Designing a minibinder for a Prunus B3 domain

The target is a TF-B3 domain-containing protein from Prunus, possibly just one domain of it. Its binding site centres on a strand rich in aromatic side chains, bordered by loops and part of a helix.

Target sequence: MAHLEFEKYLTETDIEGRLAVPSEWLKILPPFKNGSFEVQFEVTDGVGFYWQLCCSIRKKGYRKPVLQSEGWLKFVNAKGLQAGDKVVIDTEADDFRGTKIRIRAQKDLNGNGHWVDV

Starting binder, a helical miniprotein of 68 residues: MSKIERILVKLRRIFLEKGYEAFANEVFKEAGKLTTREKVEYYARARVLLKELKRLERERQRAKAASQ

Computed backbone of the complex, before any changes:
Amino acid sequence: MAHLEFEKYLTETDIEGRLAVPSEWLKILPPFKNGSFEVQFEVTDGVGFYWQLCCSIRKKGYRKPVLQSEGWLKFVNAKGLQAGDKVVIDTEADDFRGTKIRIRAQKDLNGNGHWVDV
Amino acid sequence: MSKIERILVKLRRIFLEKGYEAFANEVFKEAGKLTTREKVEYYARARVLLKELKRLERERQRAKAASQ
């Protein structure tokens, strides 16, 4: 299994909309069903909870994947994420539900670069 | 018993009776009633509890499969 890691400092647009992810993540997501431009998948967070996300691509043009707002914003709101906070999405095996992807929400609570999982 | 301990006792019961989804929903619902300082301790302890409950559930599912 490919080992991937994606880190992003969130913008105001990210916390109000969809989250773009690098296209190489398409290789490790479940396959899209015939005729579909989106796929649902489950991830584990940095503290052990599960989240249902949906990744979509455009029908035409460059196939830039995004995490759809419904699942992504539910995560944002539950974690209290704001612009300037960080997410780290990586590959991590889970032995309880068998998820392969982890999403870590991180805050710099002291403002000095000591990021903590929330 | 402390406020946080009382919540954790309820959360354990909910997981055992209703499963992970009911547990997770209640975890975040109760967090909304806590101060930022209280949330730090609460989530740390909820994480430990969830790890133990996942272990117990895996053992229960393994035993169920073995009896089939």
């Amino acid at each position: 299994m490919a080992h991937l890691e994606f880190e992003k400092y969130l913008t105001e647009t990210d916390i109000e909309g969809r989250l773009a992810v690098p296209s190489e993540w398409l290789k490790i997501l479940p396959p899209f069903k015939n005729g579909s431009f989106e796929v649902q998948f489950e991830v584990t967070d940095g503290v052990g909870f599960y989240w249902q996300l949906c990744c979509s691509i455009r029908k035409k043009g460059y196939r830039k994947p995004v995490l759809q707002s419904e699942g992504w914003l539910k995560f944002v709101n539950a974690k209290g994420l704001q612009a300037g906070d960080k997410v780290v999405i990586d590959t991590e095996a889970d032995d309880f539900r068998g998820t392969k992807i982890r999403i870590r929400a991180q805050k710099d609570l002291n403002g000095n670069g000591h990021w903590v999982d929330v | 018993m402390s406020k946080i301990e009382r919540i954790l006792v309820k959360l354990r019961r909910i997981f055992l009776e209703k499963g992970y989804e009911a547990f997770a929903n209640e975890v975040f619902k109760e967090a909304g009633k806590l101060t930022t300082r209280e949330k730090v301790e609460y989530y740390a302890r909820a994480r430990v509890l969830l790890k133990e409950l996942k272990r117990l559930e895996r053992e229960r599912q393994r035993a169920k499969a073995a009896s089939q």

All structures and binding outcomes here are computed predictions, and none has been measured. Each variant carries one swap in the binder and is compared with the parent sequence, the best design so far.

Problem: The binder's Arg58 lies against target Asp95 and Phe96, forming a salt bridge with the aspartate. What happens with tyrosine in place of Arg58?

Solution: The predicted loss is large. Tyr58 finds no lasting contact, so it apparently gives up arginine's interactions without supplying a replacement.

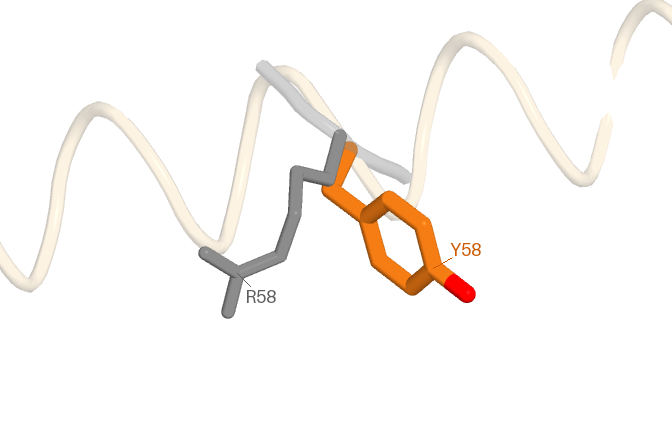
Tyrosine (orange) in place of Arg58 (gray), with the old binder laid onto the new pose and no target residue (blue in other close-ups) near enough to draw. Each close-up shows one of several predicted models, with close polar atoms joined by dashes; the text goes by what most predictions agree on, which may be fewer bonds.

Problem: In the binder's second helix, Phe28 rests on target Phe49, Trp51 and Ala78. How does leucine in place of Phe28 fare?

Solution: The modelled interface deteriorates. Leu28 reaches only target Phe49, probably being too small to span the patch. New contacts from binder Thr36 to target Leu109 and binder Lys54 to target Asp94 do not compensate.

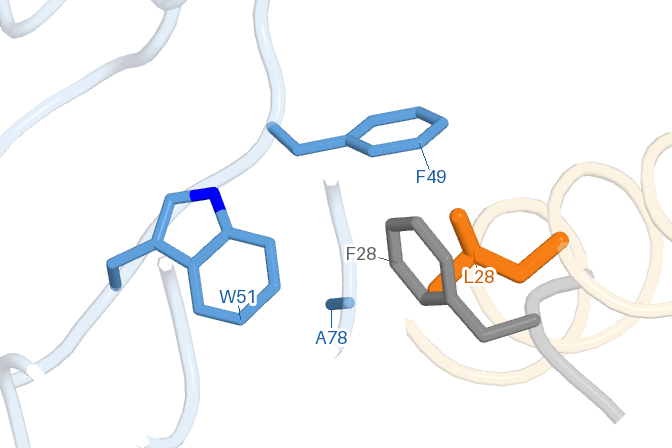
Leucine in place of Phe28, with target Phe49, Trp51 and Ala78.

Problem: In the binder's third helix, Lys54 hydrogen-bonds to target Tyr50 and the Gly48 backbone, and leans on Tyr50 and Phe96. What does glutamine in place of Lys54 do?

Solution: It brings a large predicted loss. Gln54 keeps only target Phe96, while binder Glu57 leaves that ring and binder Arg58 loses its salt bridge. The shorter, neutral side chain likely cannot reach lysine's hydrogen-bond partners.

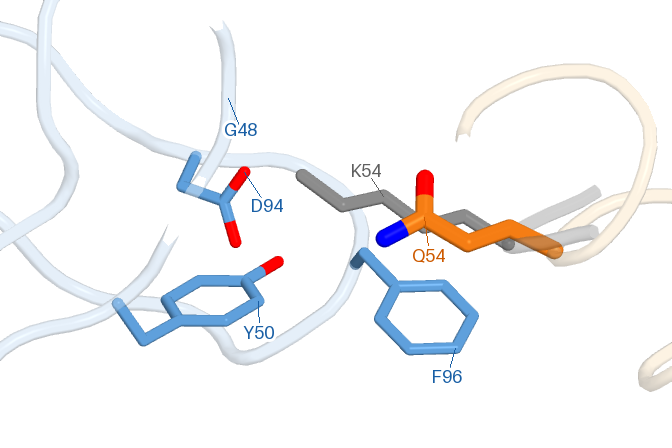
Glutamine in place of Lys54, with target Gly48, Tyr50, Asp94 and Phe96.

Problem: The binder's Arg47 touches target Val47. What follows from lysine in place of Arg47?

Solution: A predicted gain follows, and this variant becomes the parent sequence. Lys47 still touches target Val47 and adds a hydrogen bond to the target's Gly46 backbone. Its smaller charged tip may fit this loop more easily.

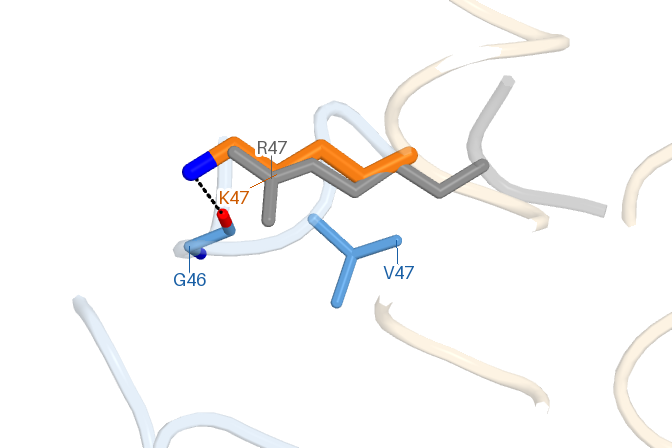
Lysine in place of Arg47, beside target Gly46 and Val47.

Problem: The binder's Tyr20 contacts target Phe49, Tyr50 and Arg97 and hydrogen-bonds to the Tyr50 backbone. What about phenylalanine in place of Tyr20?

Solution: The modelled interface deteriorates sharply, and the binder can no longer be placed reliably. Only a hydroxyl has gone, which suggests that its hydrogen bond helps position the ring.

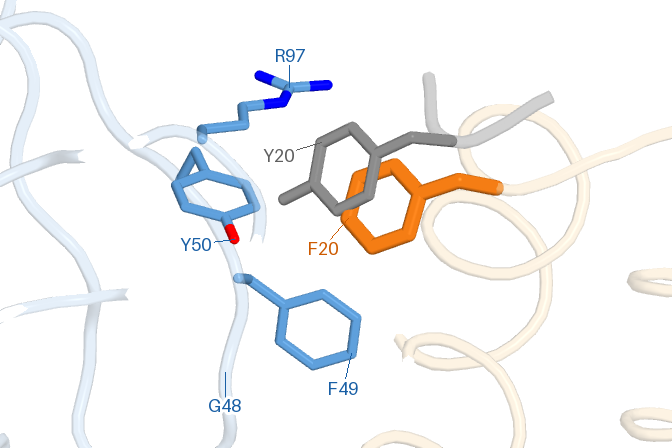
Phenylalanine in place of Tyr20, with target Gly48, Phe49, Tyr50 and Arg97.

Problem: The binder's Ala46 has no consistent partner on the target. What comes of valine in place of Ala46?

Solution: The modelled interface improves, and Val46 joins Lys47 in the parent sequence. Valine reaches target Val47 and Phe49, plausibly filling a hydrophobic gap that alanine leaves open.

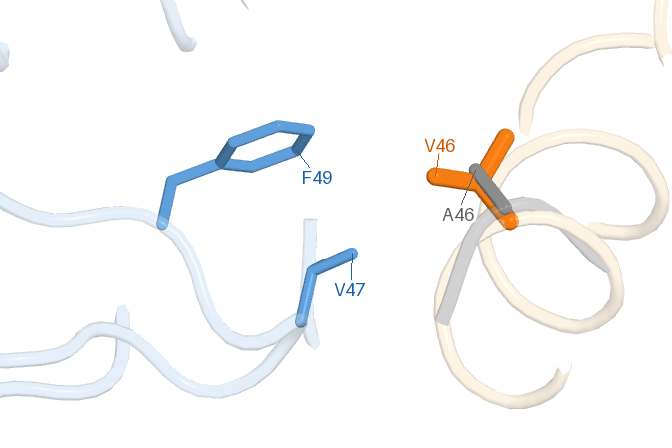
Valine in place of Ala46, near target Val47 and Phe49.

Problem: The binder's Ala24 sits against target Phe49. How does serine in place of Ala24 compare?

Solution: The prediction is essentially unchanged, and the parent sequence keeps alanine. Ser24 holds the same contact, probably because it is nearly as small, and binder Thr36 picks up target Leu109.

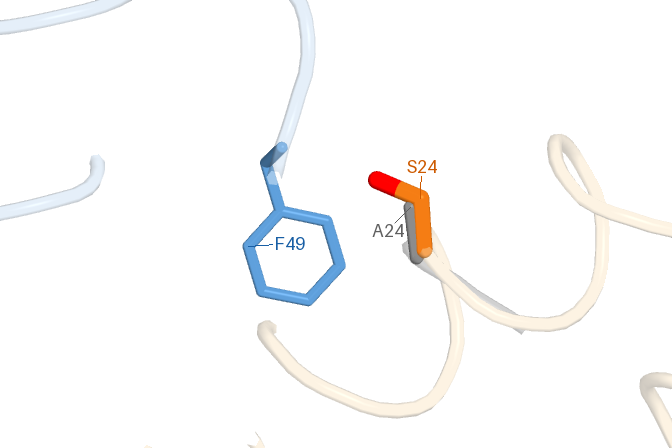
Serine in place of Ala24, beside target Phe49.

Problem: The binder's Lys47 meets target Val47 and hydrogen-bonds to the target's Gly46 backbone. What is the effect of leucine in place of Lys47?

Solution: A large predicted loss results, with the binder's placement left uncertain. This position may need a long side chain with a positive tip, which both lysine and arginine offer.

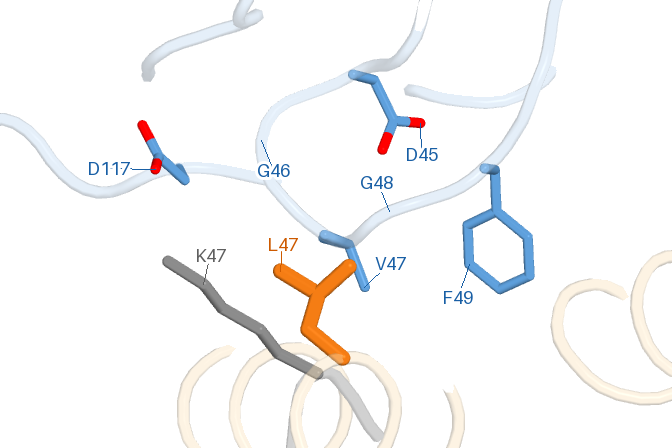
Leucine in place of Lys47, laid onto the earlier pose, with target Asp45 through Phe49 and Asp117.

Problem: The binder's Leu50 covers target Gly48 and Phe49. What happens with threonine in place of Leu50?

Solution: The swap gives a predicted loss. Thr50 keeps target Gly48 but not Phe49, although binder Thr36 gains target Leu109. Threonine is probably too short and polar to cover the ring.

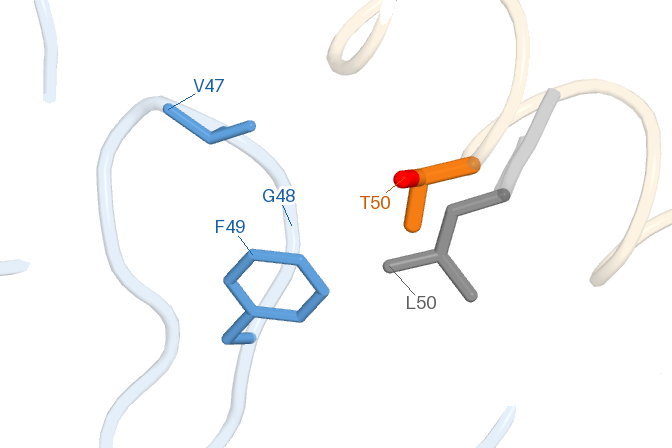
Threonine in place of Leu50, with target Val47, Gly48 and Phe49.

Problem: The binder's Arg58 touches target Asp95 and Phe96, now holding the aspartate by both a salt bridge and a backbone hydrogen bond. How does tryptophan in place of Arg58 fare?

Solution: The modelled interface improves, and Trp58 enters the parent sequence. Both it and binder Arg55 lie against target Phe96, and binder Thr36 meets target Lys107. Meanwhile binder Tyr20 and Glu21 release target Arg97, and binder Glu57 leaves target Phe96. The broad indole may repay the lost salt bridge with packing that tyrosine does not achieve.

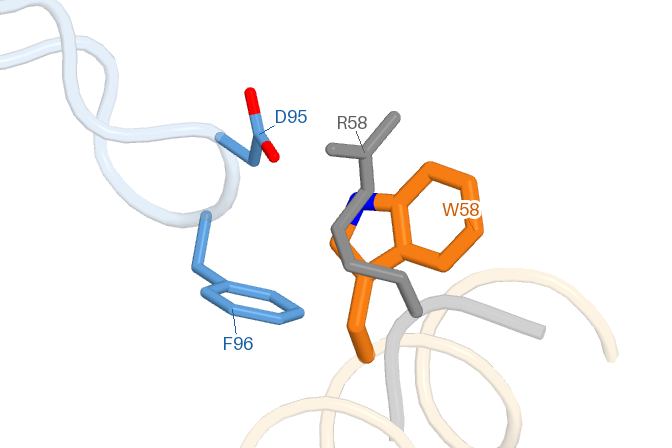
Tryptophan in place of Arg58, with target Asp95 and Phe96.

Problem: The binder's Tyr20 still rests on target Phe49 and Tyr50, bonding to the latter's backbone. What does leucine in place of Tyr20 do?

Solution: There is a predicted loss. Leu20 touches both residues but lacks the hydrogen bond, and binder Thr36 loses target Lys107. The hydroxyl again seems important, though the contacts do not explain why phenylalanine costs more in its earlier parent.

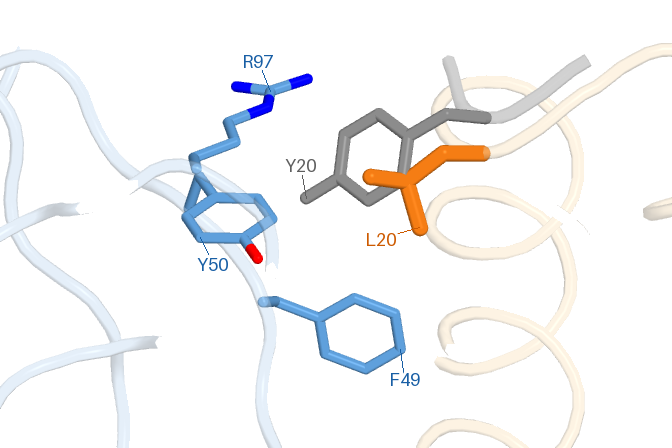
Leucine in place of Tyr20, with target Phe49, Tyr50 and Arg97.

Problem: With the binder's Leu50 lying over target Gly48 and Phe49, what comes of isoleucine in place of Leu50?

Solution: The modelled interface deteriorates, although Ile50 keeps both partners. Elsewhere the binder regains target Arg97 but loses contacts with Lys107 and Val116. Branching nearer the backbone may nudge the helix.

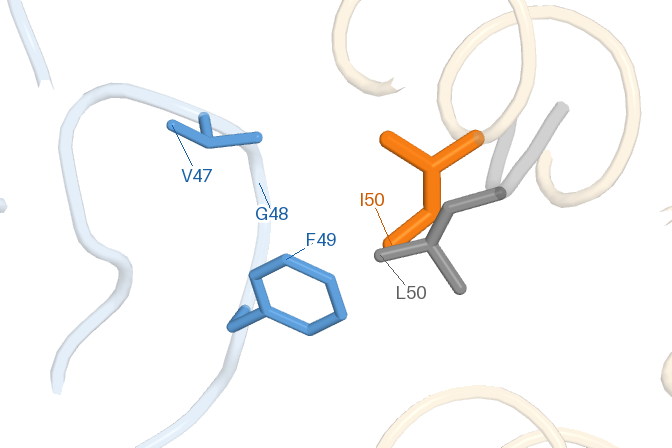
Isoleucine in place of Leu50, with target Val47, Gly48 and Phe49.

Problem: The binder's Phe28 spans target Phe49, Trp51 and Ala78. What about isoleucine in place of Phe28?

Solution: The predicted loss is large. Ile28 makes no stable contact, and binder Val46 loses target Phe49 amid other shifts. A short, branched side chain apparently cannot stand in for the flat ring.

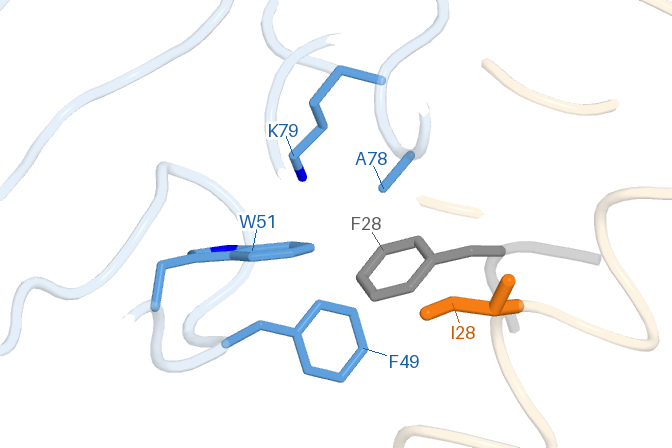
Isoleucine in place of Phe28, with target Phe49, Trp51, Ala78 and Lys79.

Problem: Against that same target patch of Phe49, Trp51 and Ala78, how does tyrosine in place of Phe28 compare?

Solution: The modelled interface deteriorates. Tyr28 keeps target Phe49 and Ala78 and hydrogen-bonds to Lys79, but loses Trp51, while binder Thr36 leaves target Lys107. Accommodating the hydroxyl may draw the ring out of its seat.

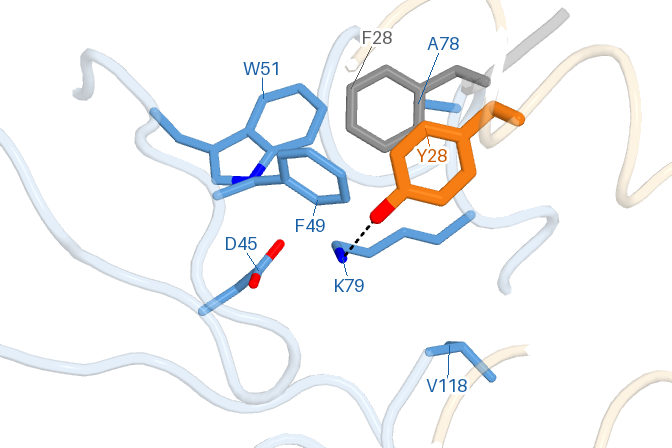
Tyrosine in place of Phe28, with target residues including Phe49, Trp51, Ala78 and Lys79.

Problem: In the current parent sequence, Lys47 touches only target Val47. What does leucine in place of Lys47 do here?

Solution: Again the predicted loss is large, and no reliable binding arrangement emerges. The earlier hydrogen bond therefore seems an incomplete explanation, and positive charge near target Asp45 may matter.

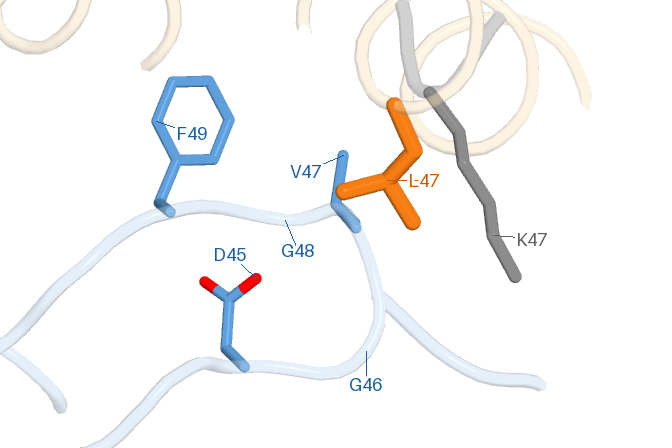
Leucine in place of Lys47, laid onto the earlier pose, with target Asp45 through Phe49.

Problem: The binder's Phe28 has target Phe49, Trp51 and Ala78 as neighbours. What follows from lysine in place of Phe28?

Solution: The modelled interface deteriorates greatly. The binder sits differently, with Lys28 touching target Phe96 and forming a salt bridge to Asp94. The original hydrophobic patch likely disfavors a buried charge.

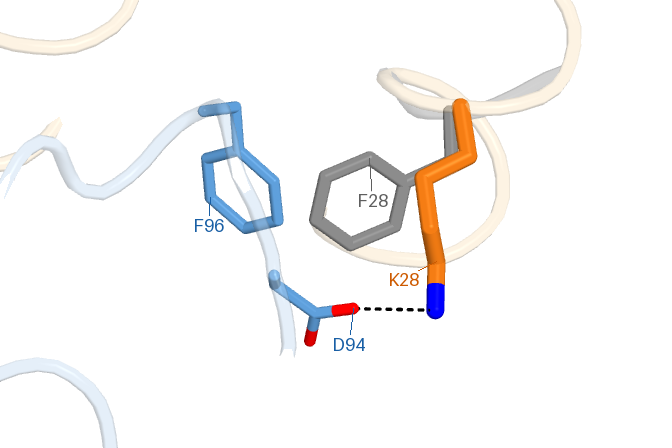
Lysine in place of Phe28, with the old binder laid onto the new pose beside target Asp94 and Phe96.

Problem: The binder's Ala24 faces target Phe49 at contact distance. What happens with valine in place of Ala24?

Solution: A large loss is predicted. Val24 still touches target Phe49, but binder Phe23 loses that ring and binder Tyr43 loses target Val118, among other shifts. Unlike serine, valine may be bulky enough to wedge the surfaces apart.

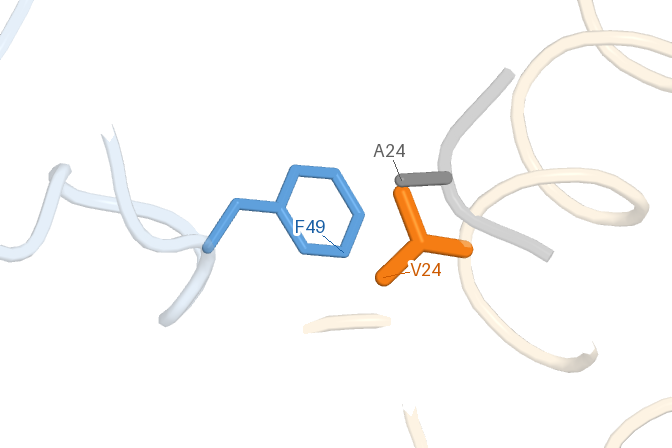
Valine in place of Ala24, beside target Phe49.

Problem: The binder's Lys54 hydrogen-bonds to target Gly48 and Tyr50, leans on Tyr50 and Phe96, and now forms a salt bridge with Asp94. How does phenylalanine in place of Lys54 fare?

Solution: It yields a predicted loss. Phe54 lies against target Phe96 and Arg97, binder Arg37 gains target Leu109, and binder Arg55 leaves target Phe96. Ring packing probably offsets only part of the lost polar network.

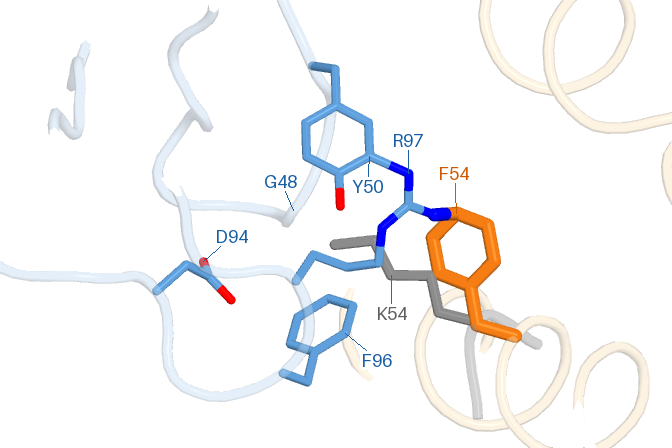
Phenylalanine in place of Lys54, with target Gly48, Tyr50, Asp94, Phe96 and Arg97.

The best design overall carries valine in place of Ala46, lysine in place of Arg47 and tryptophan in place of Arg58, together a large predicted gain over the start.

Final binder: MSKIERILVKLRRIFLEKGYEAFANEVFKEAGKLTTREKVEYYARVKVLLKELKRLEWERQRAKAASQ

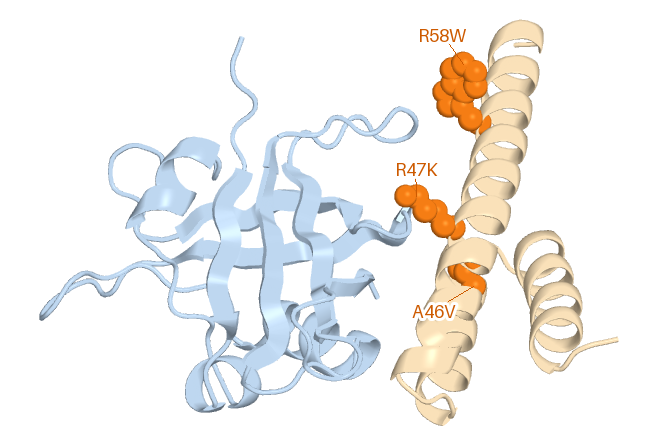
The final complex, with the target pale blue, the binder pale orange and the side chains that differ from the start as orange spheres.

The predictions favor a binder that surrounds target Phe49 with closely fitted hydrophobic side chains: phenylalanine at binder position 28, valine at 46, leucine at 50 and something as small as alanine or serine at 24, alongside Phe23 and Val27. At target Phe96, they favor tryptophan at binder position 58.

They also favor particular polar groups around this core. Binder Tyr20 and Lys54 hydrogen-bond to the target's strand, and lysine suits binder position 47 best of the residues tried. The swaps to avoid, by these predictions, remove those polar groups, enlarge position 24 to valine, reshape Leu50, put tyrosine at 58, or trade Phe28 for an aliphatic, charged or hydroxyl-bearing side chain.